Design review of an antibody Fv against a putative bacterial pterin-4-alpha-carbinolamine dehydratase

The starting design was an antibody Fv that sat across two helical stretches of its target, a putative bacterial pterin-4-alpha-carbinolamine dehydratase, mainly through CDR-H3, CDR-L1 and CDR-L2. All structures here were modelled, and every outcome is a prediction drawn from them, not a measurement.

Target sequence: MAERDPLTAAEVRENLAHWEGWSGDTSRISKTYQLDYYTSIEVINEVAEVAQRLQHHPDIDIRWERLHFSMTTYTAGGVVTPLDFKLVAEIERIAAAHGATTAA

Starting design: VH: QVQLVQSGAEVKKPGASVKVSCKASGYTFTSFAIHWVRQAPGQGLEWMGYISPNSGDAKYAQNFQDRVTMTRDTSISTAYMELSRLRSDDTAVYYCARDMFPYFEDGMDYWGQGTTVTVSS VL: DIVMSQSPSSLSASVGDRVTITCKSSQSLFYKPLGENLLAWYQQKPGKSPKLLIYWADSLESGVPDRFSGSGSGTDFTLTISSLQPEDFATYYCQQYKKGSTFGQGTKLEIK

This is the structural model for those sequences.
Amino acid sequence: MAERDPLTAAEVRENLAHWEGWSGDTSRISKTYQLDYYTSIEVINEVAEVAQRLQHHPDIDIRWERLHFSMTTYTAGGVVTPLDFKLVAEIERIAAAHGATTAA
Amino acid sequence: QVQLVQSGAEVKKPGASVKVSCKASGYTFTSFAIHWVRQAPGQGLEWMGYISPNSGDAKYAQNFQDRVTMTRDTSISTAYMELSRLRSDDTAVYYCARDMFPYFEDGMDYWGQGTTVTVSS
Amino acid sequence: DIVMSQSPSSLSASVGDRVTITCKSSQSLFYKPLGENLLAWYQQKPGKSPKLLIYWADSLESGVPDRFSGSGSGTDFTLTISSLQPEDFATYYCQQYKKGSTFGQGTKLEIK
Repeated sequence: MAERDPLTAAEVRENLAHWEGWSGDTSRISKTYQLDYYTSIEVINEVAEVAQRLQHHPDIDIRWERLHFSMTTYTAGGVVTPLDFKLVAEIERIAAAHGATTAA
Repeated sequence: QVQLVQSGAEVKKPGASVKVSCKASGYTFTSFAIHWVRQAPGQGLEWMGYISPNSGDAKYAQNFQDRVTMTRDTSISTAYMELSRLRSDDTAVYYCARDMFPYFEDGMDYWGQGTTVTVSS
Repeated sequence: DIVMSQSPSSLSASVGDRVTITCKSSQSLFYKPLGENLLAWYQQKPGKSPKLLIYWADSLESGVPDRFSGSGSGTDFTLTISSLQPEDFATYYCQQYKKGSTFGQGTKLEIK
């Protein structure tokens, strides 16, 4: 229930400070990883499993060796919520396990 | 597959030191902290601290602060825990375990097999 | 330090039973930036390493059967096994990770 409550600008900034390479505002947060194309496909599949369990799905864009995740909580009016940051944590766990780096 | 393999059992006398190793494989070693947890015979789990393999910074539980040193060698993906001035009540199984998330202190998703350290005169 | 108290210290049950184990912390484990409580549950069988079951108080770790569930918030937490299986006889530990880490003293689940 509280996980879909909108975060304030200060809460979003504080939360983003914990997650290297994530940026955004109260509307949307995102990150791009540098990762081999075929390894990126493995990451996408693992993220999809987690997203299904959370009932919360990121926007995913892959362009060769750049893997981009972007998210907002549409059901809360297109704003960032704790649920978006839970998804960040799970993506970071998966990406780190596969050796992903932050893209420039 | 993620795997943590620990060094073999040790028998020590009171006052000695022990250094237990934990070799990681199957993941990017520098991305996840390594915790150390011990368990005395018939007792529960006791957290000793963790080390960040990327920075080498460690945080120790208060009860171990003055006797424990945690280090790592990133070239061989290995973490170490050294406990000095051993006492008979340090007899325990010592586990290494991987933090489940980068950047945060969290639960421990993969554990080593444990290293039995026996301290007796 | 945050003190963790588990109850009961031991429990006898039969295959098929619904089992609950409780864990109480001396301070709130709620972490607002994630909207989660920083508590984990572990299973340990004799001679084996602990196995992570639950993180963030109610999130099931990958590969853990869905008969395991976690609930609670703040200072009061519960691990539930909905229909006990023979392989579930073990010792269970809660762990807080909000300030350093502290384990509960464990709950031994034995066959009746």

Binder residues carry H: for the heavy chain or L: for the light chain, and target residues have no prefix. Numbering is sequential along each chain.

On the helix from P82 to A96, H:F101, L:L34, L:Y55 and L:W56 supplied packing, while H:D109 and L:E61 formed salt bridges with R93. CDR-L1 also reached E11, N15 and H18 on the early helix, and the tip of CDR-H3 lay against H18 and the loop residues W19 and E20. This design was the first baseline.

Variant 1. L:L34->R with L:W56->D ranked lower than the baseline. The leucine had rested on F85, and the tryptophan had covered K86, A89 and E90. The variant could not be placed reliably, so its contacts are unknown, but charged groups were probably poor replacements for these nonpolar surfaces.

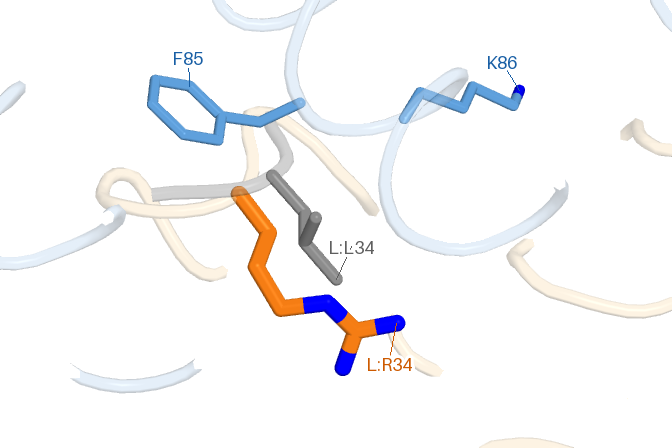
L:L34->R beside target F85 and K86, with the old side chain in gray, the new one in orange and target residues in blue. These views use one predicted model apiece and draw its polar contacts as dashes; only those that persist from model to model count as bonds in the text.

Variant 2. H:F104->S with L:E36->Y came out about level, and the baseline stayed. Serine gave up the packing against H18 and W19, while tyrosine lost both a salt bridge to K86 and an unfavorable approach to E3. The H:Y103 hydrogen bond to E20 and the L:K32 salt bridge to E11 also disappeared. The contacts do not explain why so many losses cost so little.

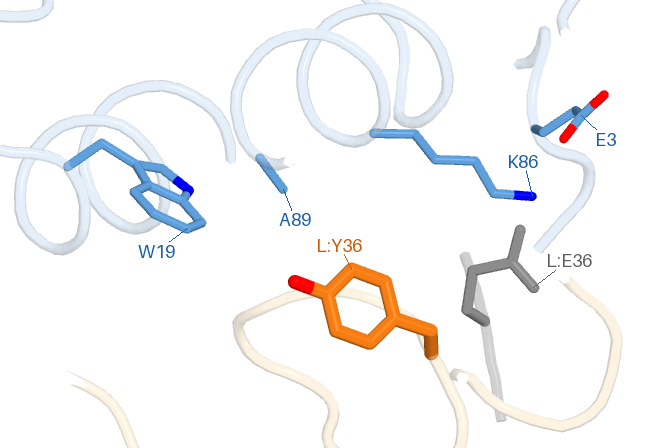
L:E36->Y with target E3, W19, K86 and A89.

Variant 3. L:K32->R and L:G35->A together ranked far higher and entered the baseline. Arginine kept the salt bridge to E11 and added a hydrogen bond to the P6 backbone, as its branched head with several donors allows. Glycine had only grazed P82, whereas alanine packed against A2, E3 and P82. Elsewhere, H:R98 no longer crowded the like-charged R93. Either substitution, or both, may have seated CDR-L1 better.

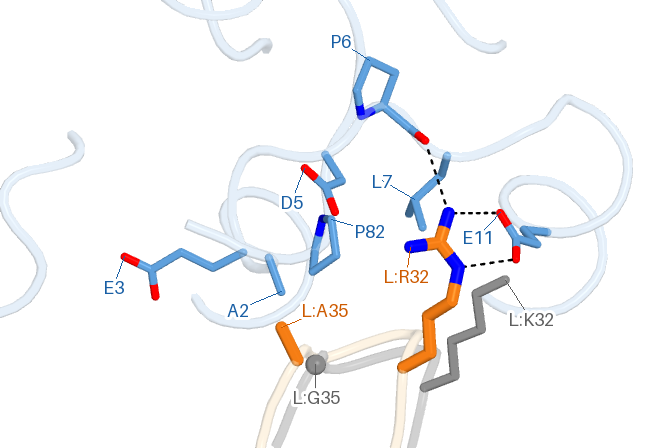
L:K32->R and L:G35->A among target A2, E3, P6, E11 and P82.

Variant 4. With H:Y103->L and L:L34->I, the design came out behind in the prediction. Tyrosine had packed against E20 and hydrogen-bonded to it, while leucine, shorter and without a hydroxyl, merely brushed H18 and E20. Isoleucine preserved the contacts with F85 and K86, though neighboring L:A35 lost A2. The missing tyrosine is a plausible cause, but it was not isolated.

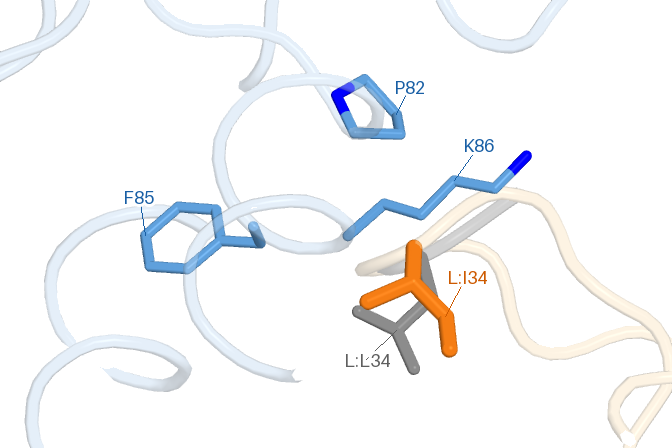
L:L34->I with target P82, F85 and K86.

Variant 5. Pairing H:F101->N with L:F30->V ranked far lower. H:F101 had lain across A89, E90 and R93 in the middle of the site, whereas L:F30 had scarcely reached A2. No dependable arrangement of the complex emerged, but trading the central ring for a small polar amide seems the likelier source of harm.

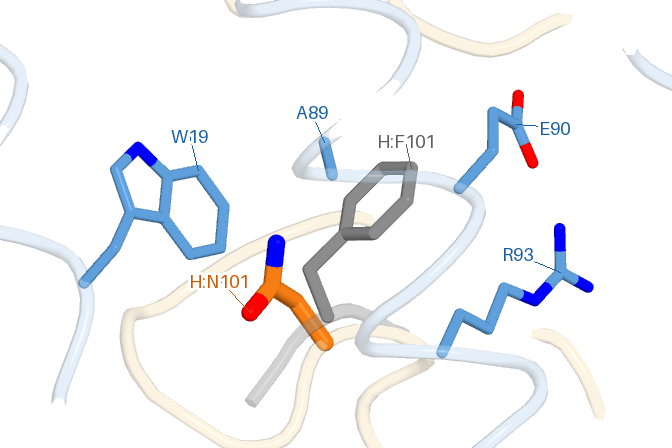
H:F101->N with target W19, A89, E90 and R93.

Variant 6. L:L34->P plus L:Y55->L fell far behind in the prediction. L:L34 had packed against F85 and K86, and the framework residue L:Y55 had both leaned on E90 and hydrogen-bonded to it. The variant's position was uncertain. Proline may have distorted CDR-L1, and a leucine side chain could not have supplied the tyrosine's hydrogen bond.

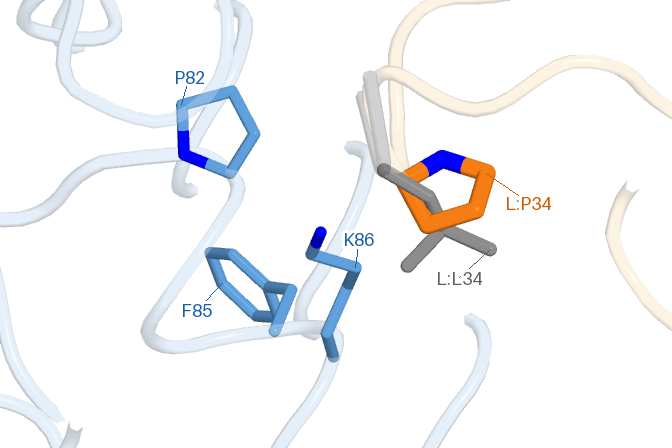
L:L34->P laid onto the earlier design's pose, with target P82, F85 and K86.

Variant 7. L:P33->L and L:S59->E came out ahead in the prediction, and both were carried forward. Leucine retained the backbone hydrogen bond to N15 and added packing along E11, E14 and N15, whose side-chain carbons offer some nonpolar surface. Glutamate formed a salt bridge with R53 where serine had made no lasting contact. L:Y31 also regained a hydrogen bond to H18. Each gain could have contributed.

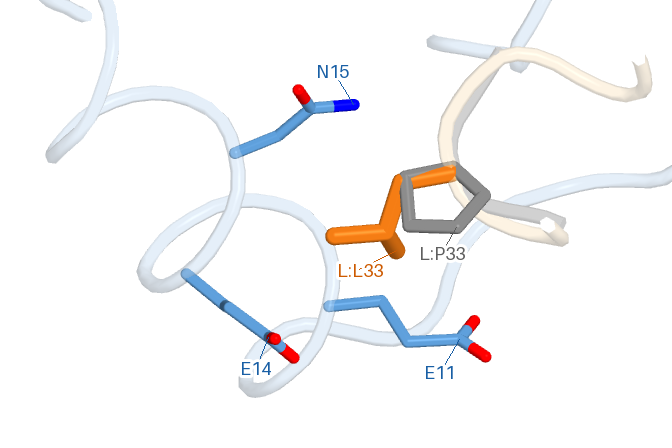
L:P33->L beside target E11, E14 and N15.

Variant 8. The combination of H:A33->Y and H:F104->I ranked higher and became the baseline. Neither residue at heavy position 33 touched the target consistently, and isoleucine packed against H18 and W19 as phenylalanine had. H:Y103 gained packing against W19, but H:P102 left R93 and L:Y31 lost its bond to H18. These contacts give no clear explanation, and an indirect effect on the shape of CDR-H3 is only a possibility.

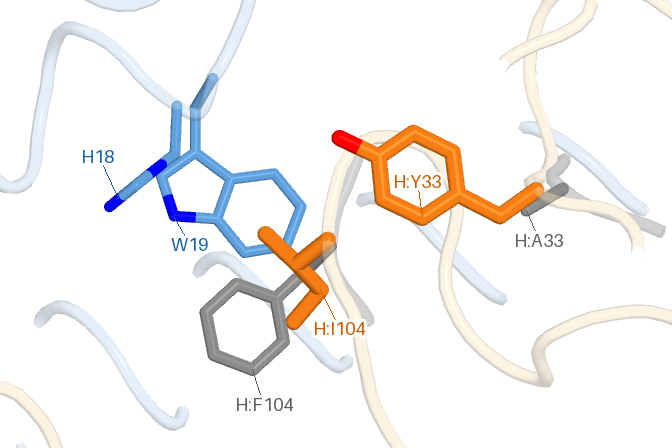
H:F104->I and H:A33->Y with target H18 and W19.

Variant 9. H:M100->Y, together with the reversion L:L33->P, ranked far lower. Methionine had lain against R93 and bonded to it through the backbone, and leucine had covered E11, E14 and N15. The model could not settle on a placement. Since earlier baselines had accommodated the proline, suspicion falls more on the bulky tyrosine.

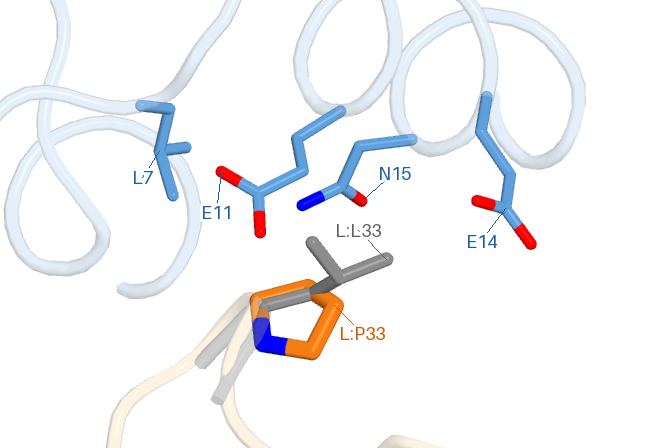
L:L33->P with target L7, E11, E14 and N15.

Variant 10. H:Y103->L with L:E61->L finished behind the baseline in the prediction. Neither leucine held a contact, so the tyrosine's packing against W19 and E20 and the glutamate's salt bridge to R93 were gone. R93 also lost its bonds to H:D109 and the H:M100 backbone, which suggests that its partners depended on one another.

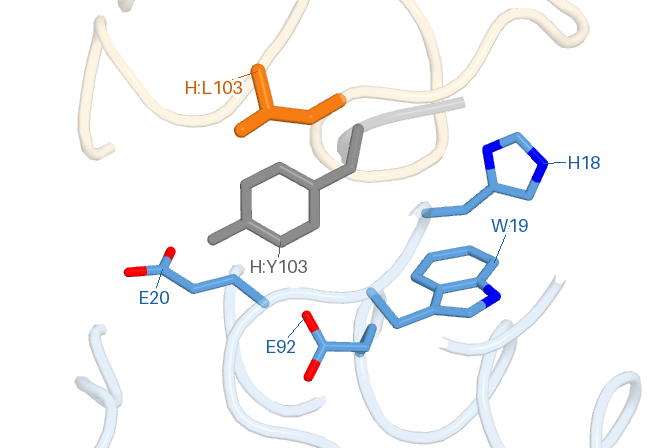
H:Y103->L with target H18, W19, E20 and E92.

Variant 11. H:F101->L and L:E61->D gave a design that ranked lower. Leucine kept A89 and R93 but exchanged E90 for W19, and aspartate still paired with R93. The H:M100 backbone bond to R93 was lost, and L:E59 came close to the like-charged E90, although L:E36 moved clear of E3. The smaller side chains may have shifted the fit despite conserving the chemistry.

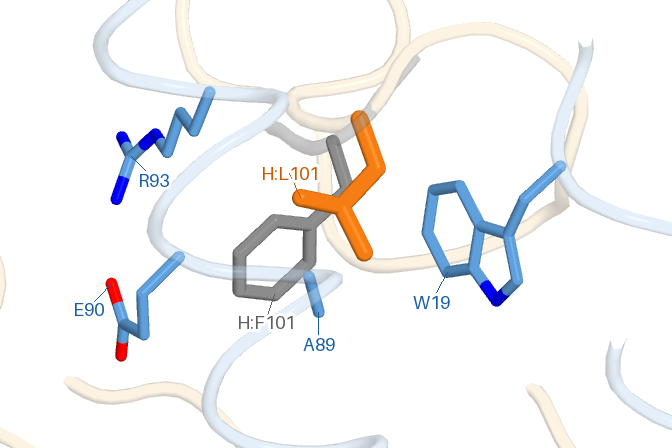
H:F101->L among target W19, A89, E90 and R93.

Variant 12. After L:L33->K and L:W56->E, the design came out far behind in the prediction. Leucine had packed along E11, E14 and N15, and tryptophan against K86 and A89. Both new charges looked complementary to their neighbors, yet no trustworthy complex resulted. As in variant 1, an acid near K86 may have been unable to replace a broad ring.

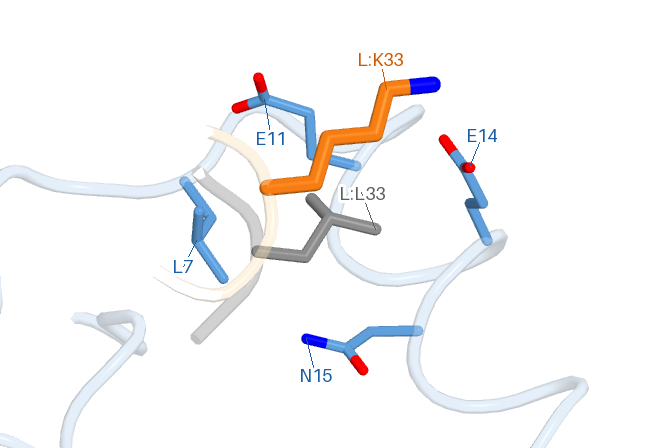
L:L33->K laid onto the earlier design's pose, with target L7, E11, E14 and N15.

Variant 13. H:M100->Y with L:L34->I ranked far lower. Tyrosine hydrogen-bonded to E92 and packed against E92, R93 and A96, but methionine's backbone bond to R93 was gone. H:F101 moved off A89, E90 and R93 onto H18 and W19, and H:E105 came against A89. Isoleucine kept F85 and K86, so the tyrosine probably made its new contacts at the cost of displacing CDR-H3.

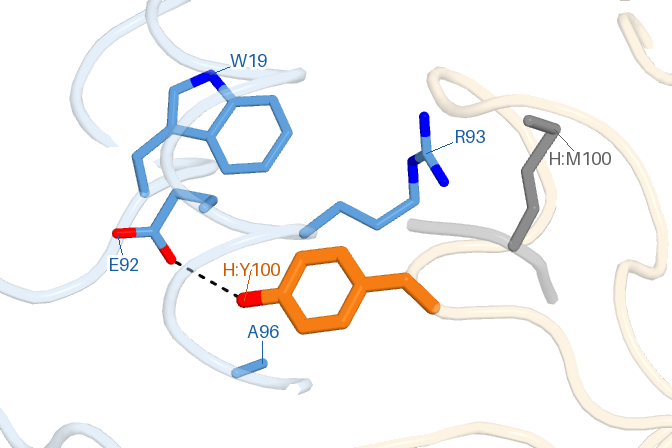
H:M100->Y with target W19, E92, R93 and A96.

Variant 14. H:D109->G and L:L34->V left the design far behind in the prediction. Glycine removed a salt bridge to R93, and H:M100 lost both its contacts with that arginine. L:Y55 gained a hydrogen bond to R93 but stopped packing against E90. The shorter valine reached F85 but no longer K86. Disruption around R93 and thinner packing could both have mattered.

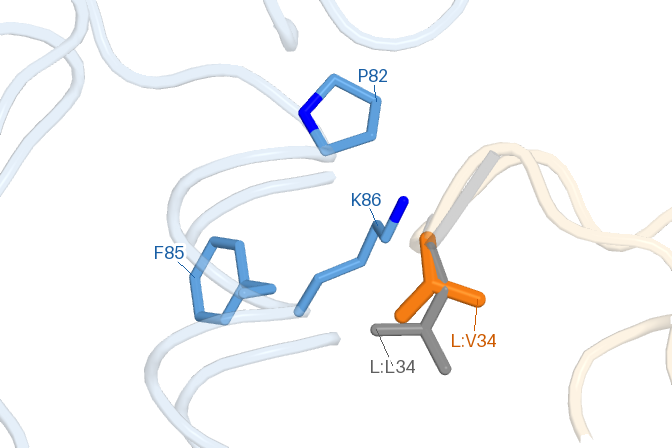
L:L34->V beside target P82, F85 and K86.

Variant 15. Two alanine substitutions, H:P102->A and L:R32->A, ranked far lower. The proline's packing against E92 dwindled to glancing contact with W19 and E92. Removing the arginine erased its bonds to E11 and the P6 backbone, leaving an alanine that just skimmed M1 and P82. L:L33 also lost packing against N15, and H:R98 again approached R93. The arginine may have anchored CDR-L1, though its share of the loss is unknown.

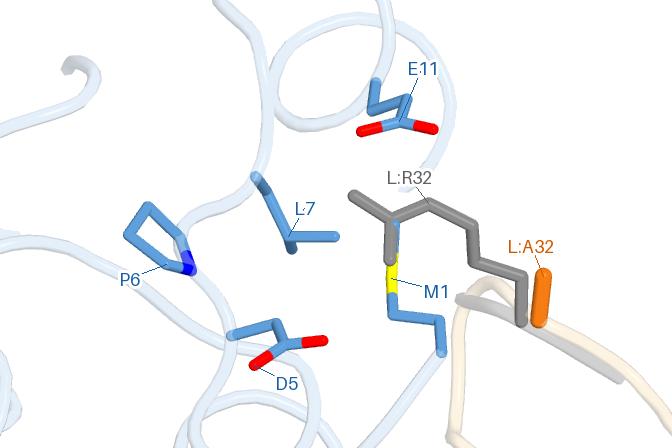
L:R32->A with target M1, D5, P6, L7 and E11.

Variant 16. The design carrying H:Y103->H and L:E36->A came out far behind in the prediction. Histidine did not maintain the tyrosine's packing against W19 and E20, and alanine replaced the K86 salt bridge with a marginal touch. Variant 2 had lost that bridge with little net change, which points toward the tyrosine, although the baseline was different.

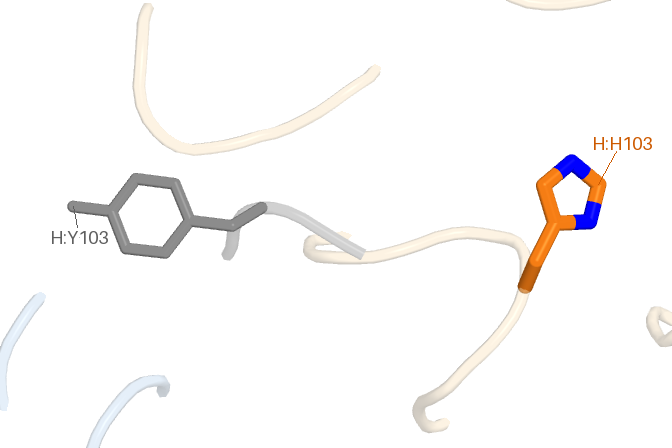
H:Y103->H with the old binder laid onto the new pose and no target residue near enough to draw.

Variant 17. H:F101->I combined with L:E61->Q ranked far lower. Like leucine in variant 11, isoleucine met W19, A89 and R93 but not E90. Glutamine reduced the R93 salt bridge to a hydrogen bond. The site seemed to prefer the flat ring, the full negative charge, or both.

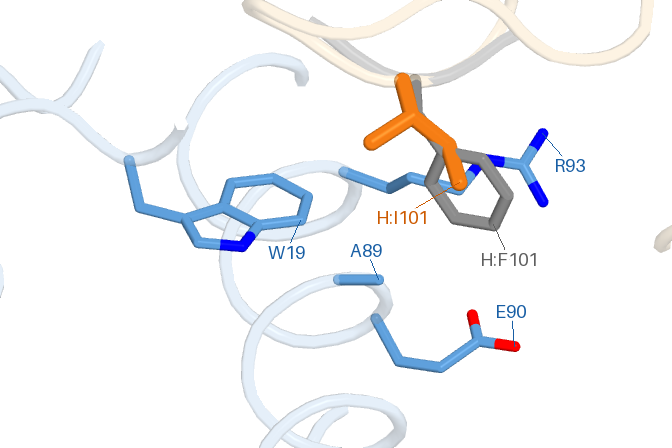
H:F101->I among target W19, A89, E90 and R93.

Variant 18. L:L33->R and L:L34->P put the design far behind in the prediction. Arginine made a salt bridge with E14 and still packed against E14 and N15, but lost E11 and the backbone bond to N15. Proline kept K86 and gave up F85. Elsewhere, L:E59 paired with K86 and H:Y103 left E20. The new salt bridges apparently could not offset a poorer fit of CDR-L1.

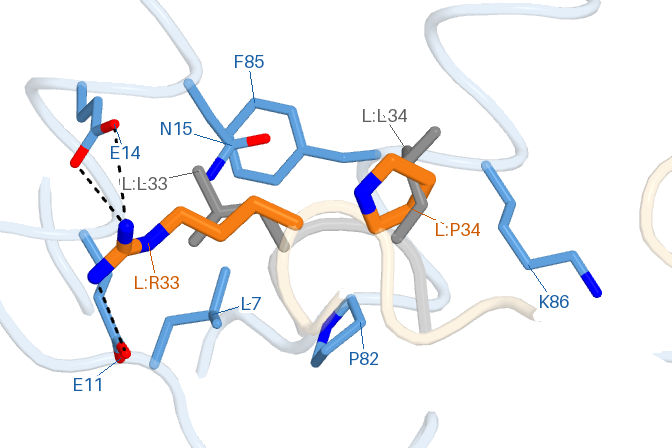
L:L33->R and L:L34->P with target E11, E14, N15, F85 and K86.

The best design overall was variant 8, which ranked far higher than the start and had a confidently predicted interface. It carried H:A33->Y, H:F104->I, L:K32->R, L:P33->L, L:G35->A and L:S59->E.

Final design: VH: QVQLVQSGAEVKKPGASVKVSCKASGYTFTSFYIHWVRQAPGQGLEWMGYISPNSGDAKYAQNFQDRVTMTRDTSISTAYMELSRLRSDDTAVYYCARDMFPYIEDGMDYWGQGTTVTVSS VL: DIVMSQSPSSLSASVGDRVTITCKSSQSLFYRLLAENLLAWYQQKPGKSPKLLIYWADELESGVPDRFSGSGSGTDFTLTISSLQPEDFATYYCQQYKKGSTFGQGTKLEIK

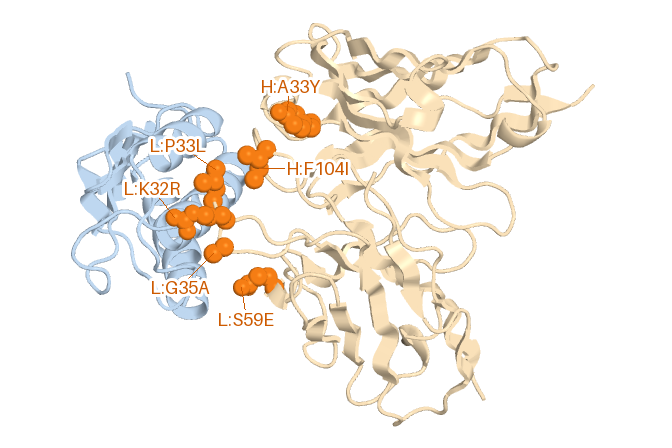
The whole final complex, with the target in pale blue, the binder in pale orange and side chains that differ from the start as orange spheres.

Because substitutions always came in pairs, preferences at single positions are inferences. The predictions favor a binder that surrounds R93 with two acids, H:D109 and L:E61, and with the backbone and flexible side chain of H:M100. Along the same helix they favor aromatic cover from H:F101, L:Y55 and L:W56, and leucine at L:34 against F85 and K86. Near H18, W19 and E20, they favor tyrosine at H:103, while H:104 need not be aromatic.

Toward the target's N-terminus, the predictions favor adding contacts while preserving existing ones: arginine at L:32 for E11 and the P6 backbone, leucine at L:33 along the early helix, and alanine at L:35 against A2, E3 and P82. A glutamate at L:59 can also reach R53. They disfavor charges in place of packing residues, proline at L:34, tyrosine at H:100, smaller side chains at H:101 or H:103, and removal of either acid beside R93.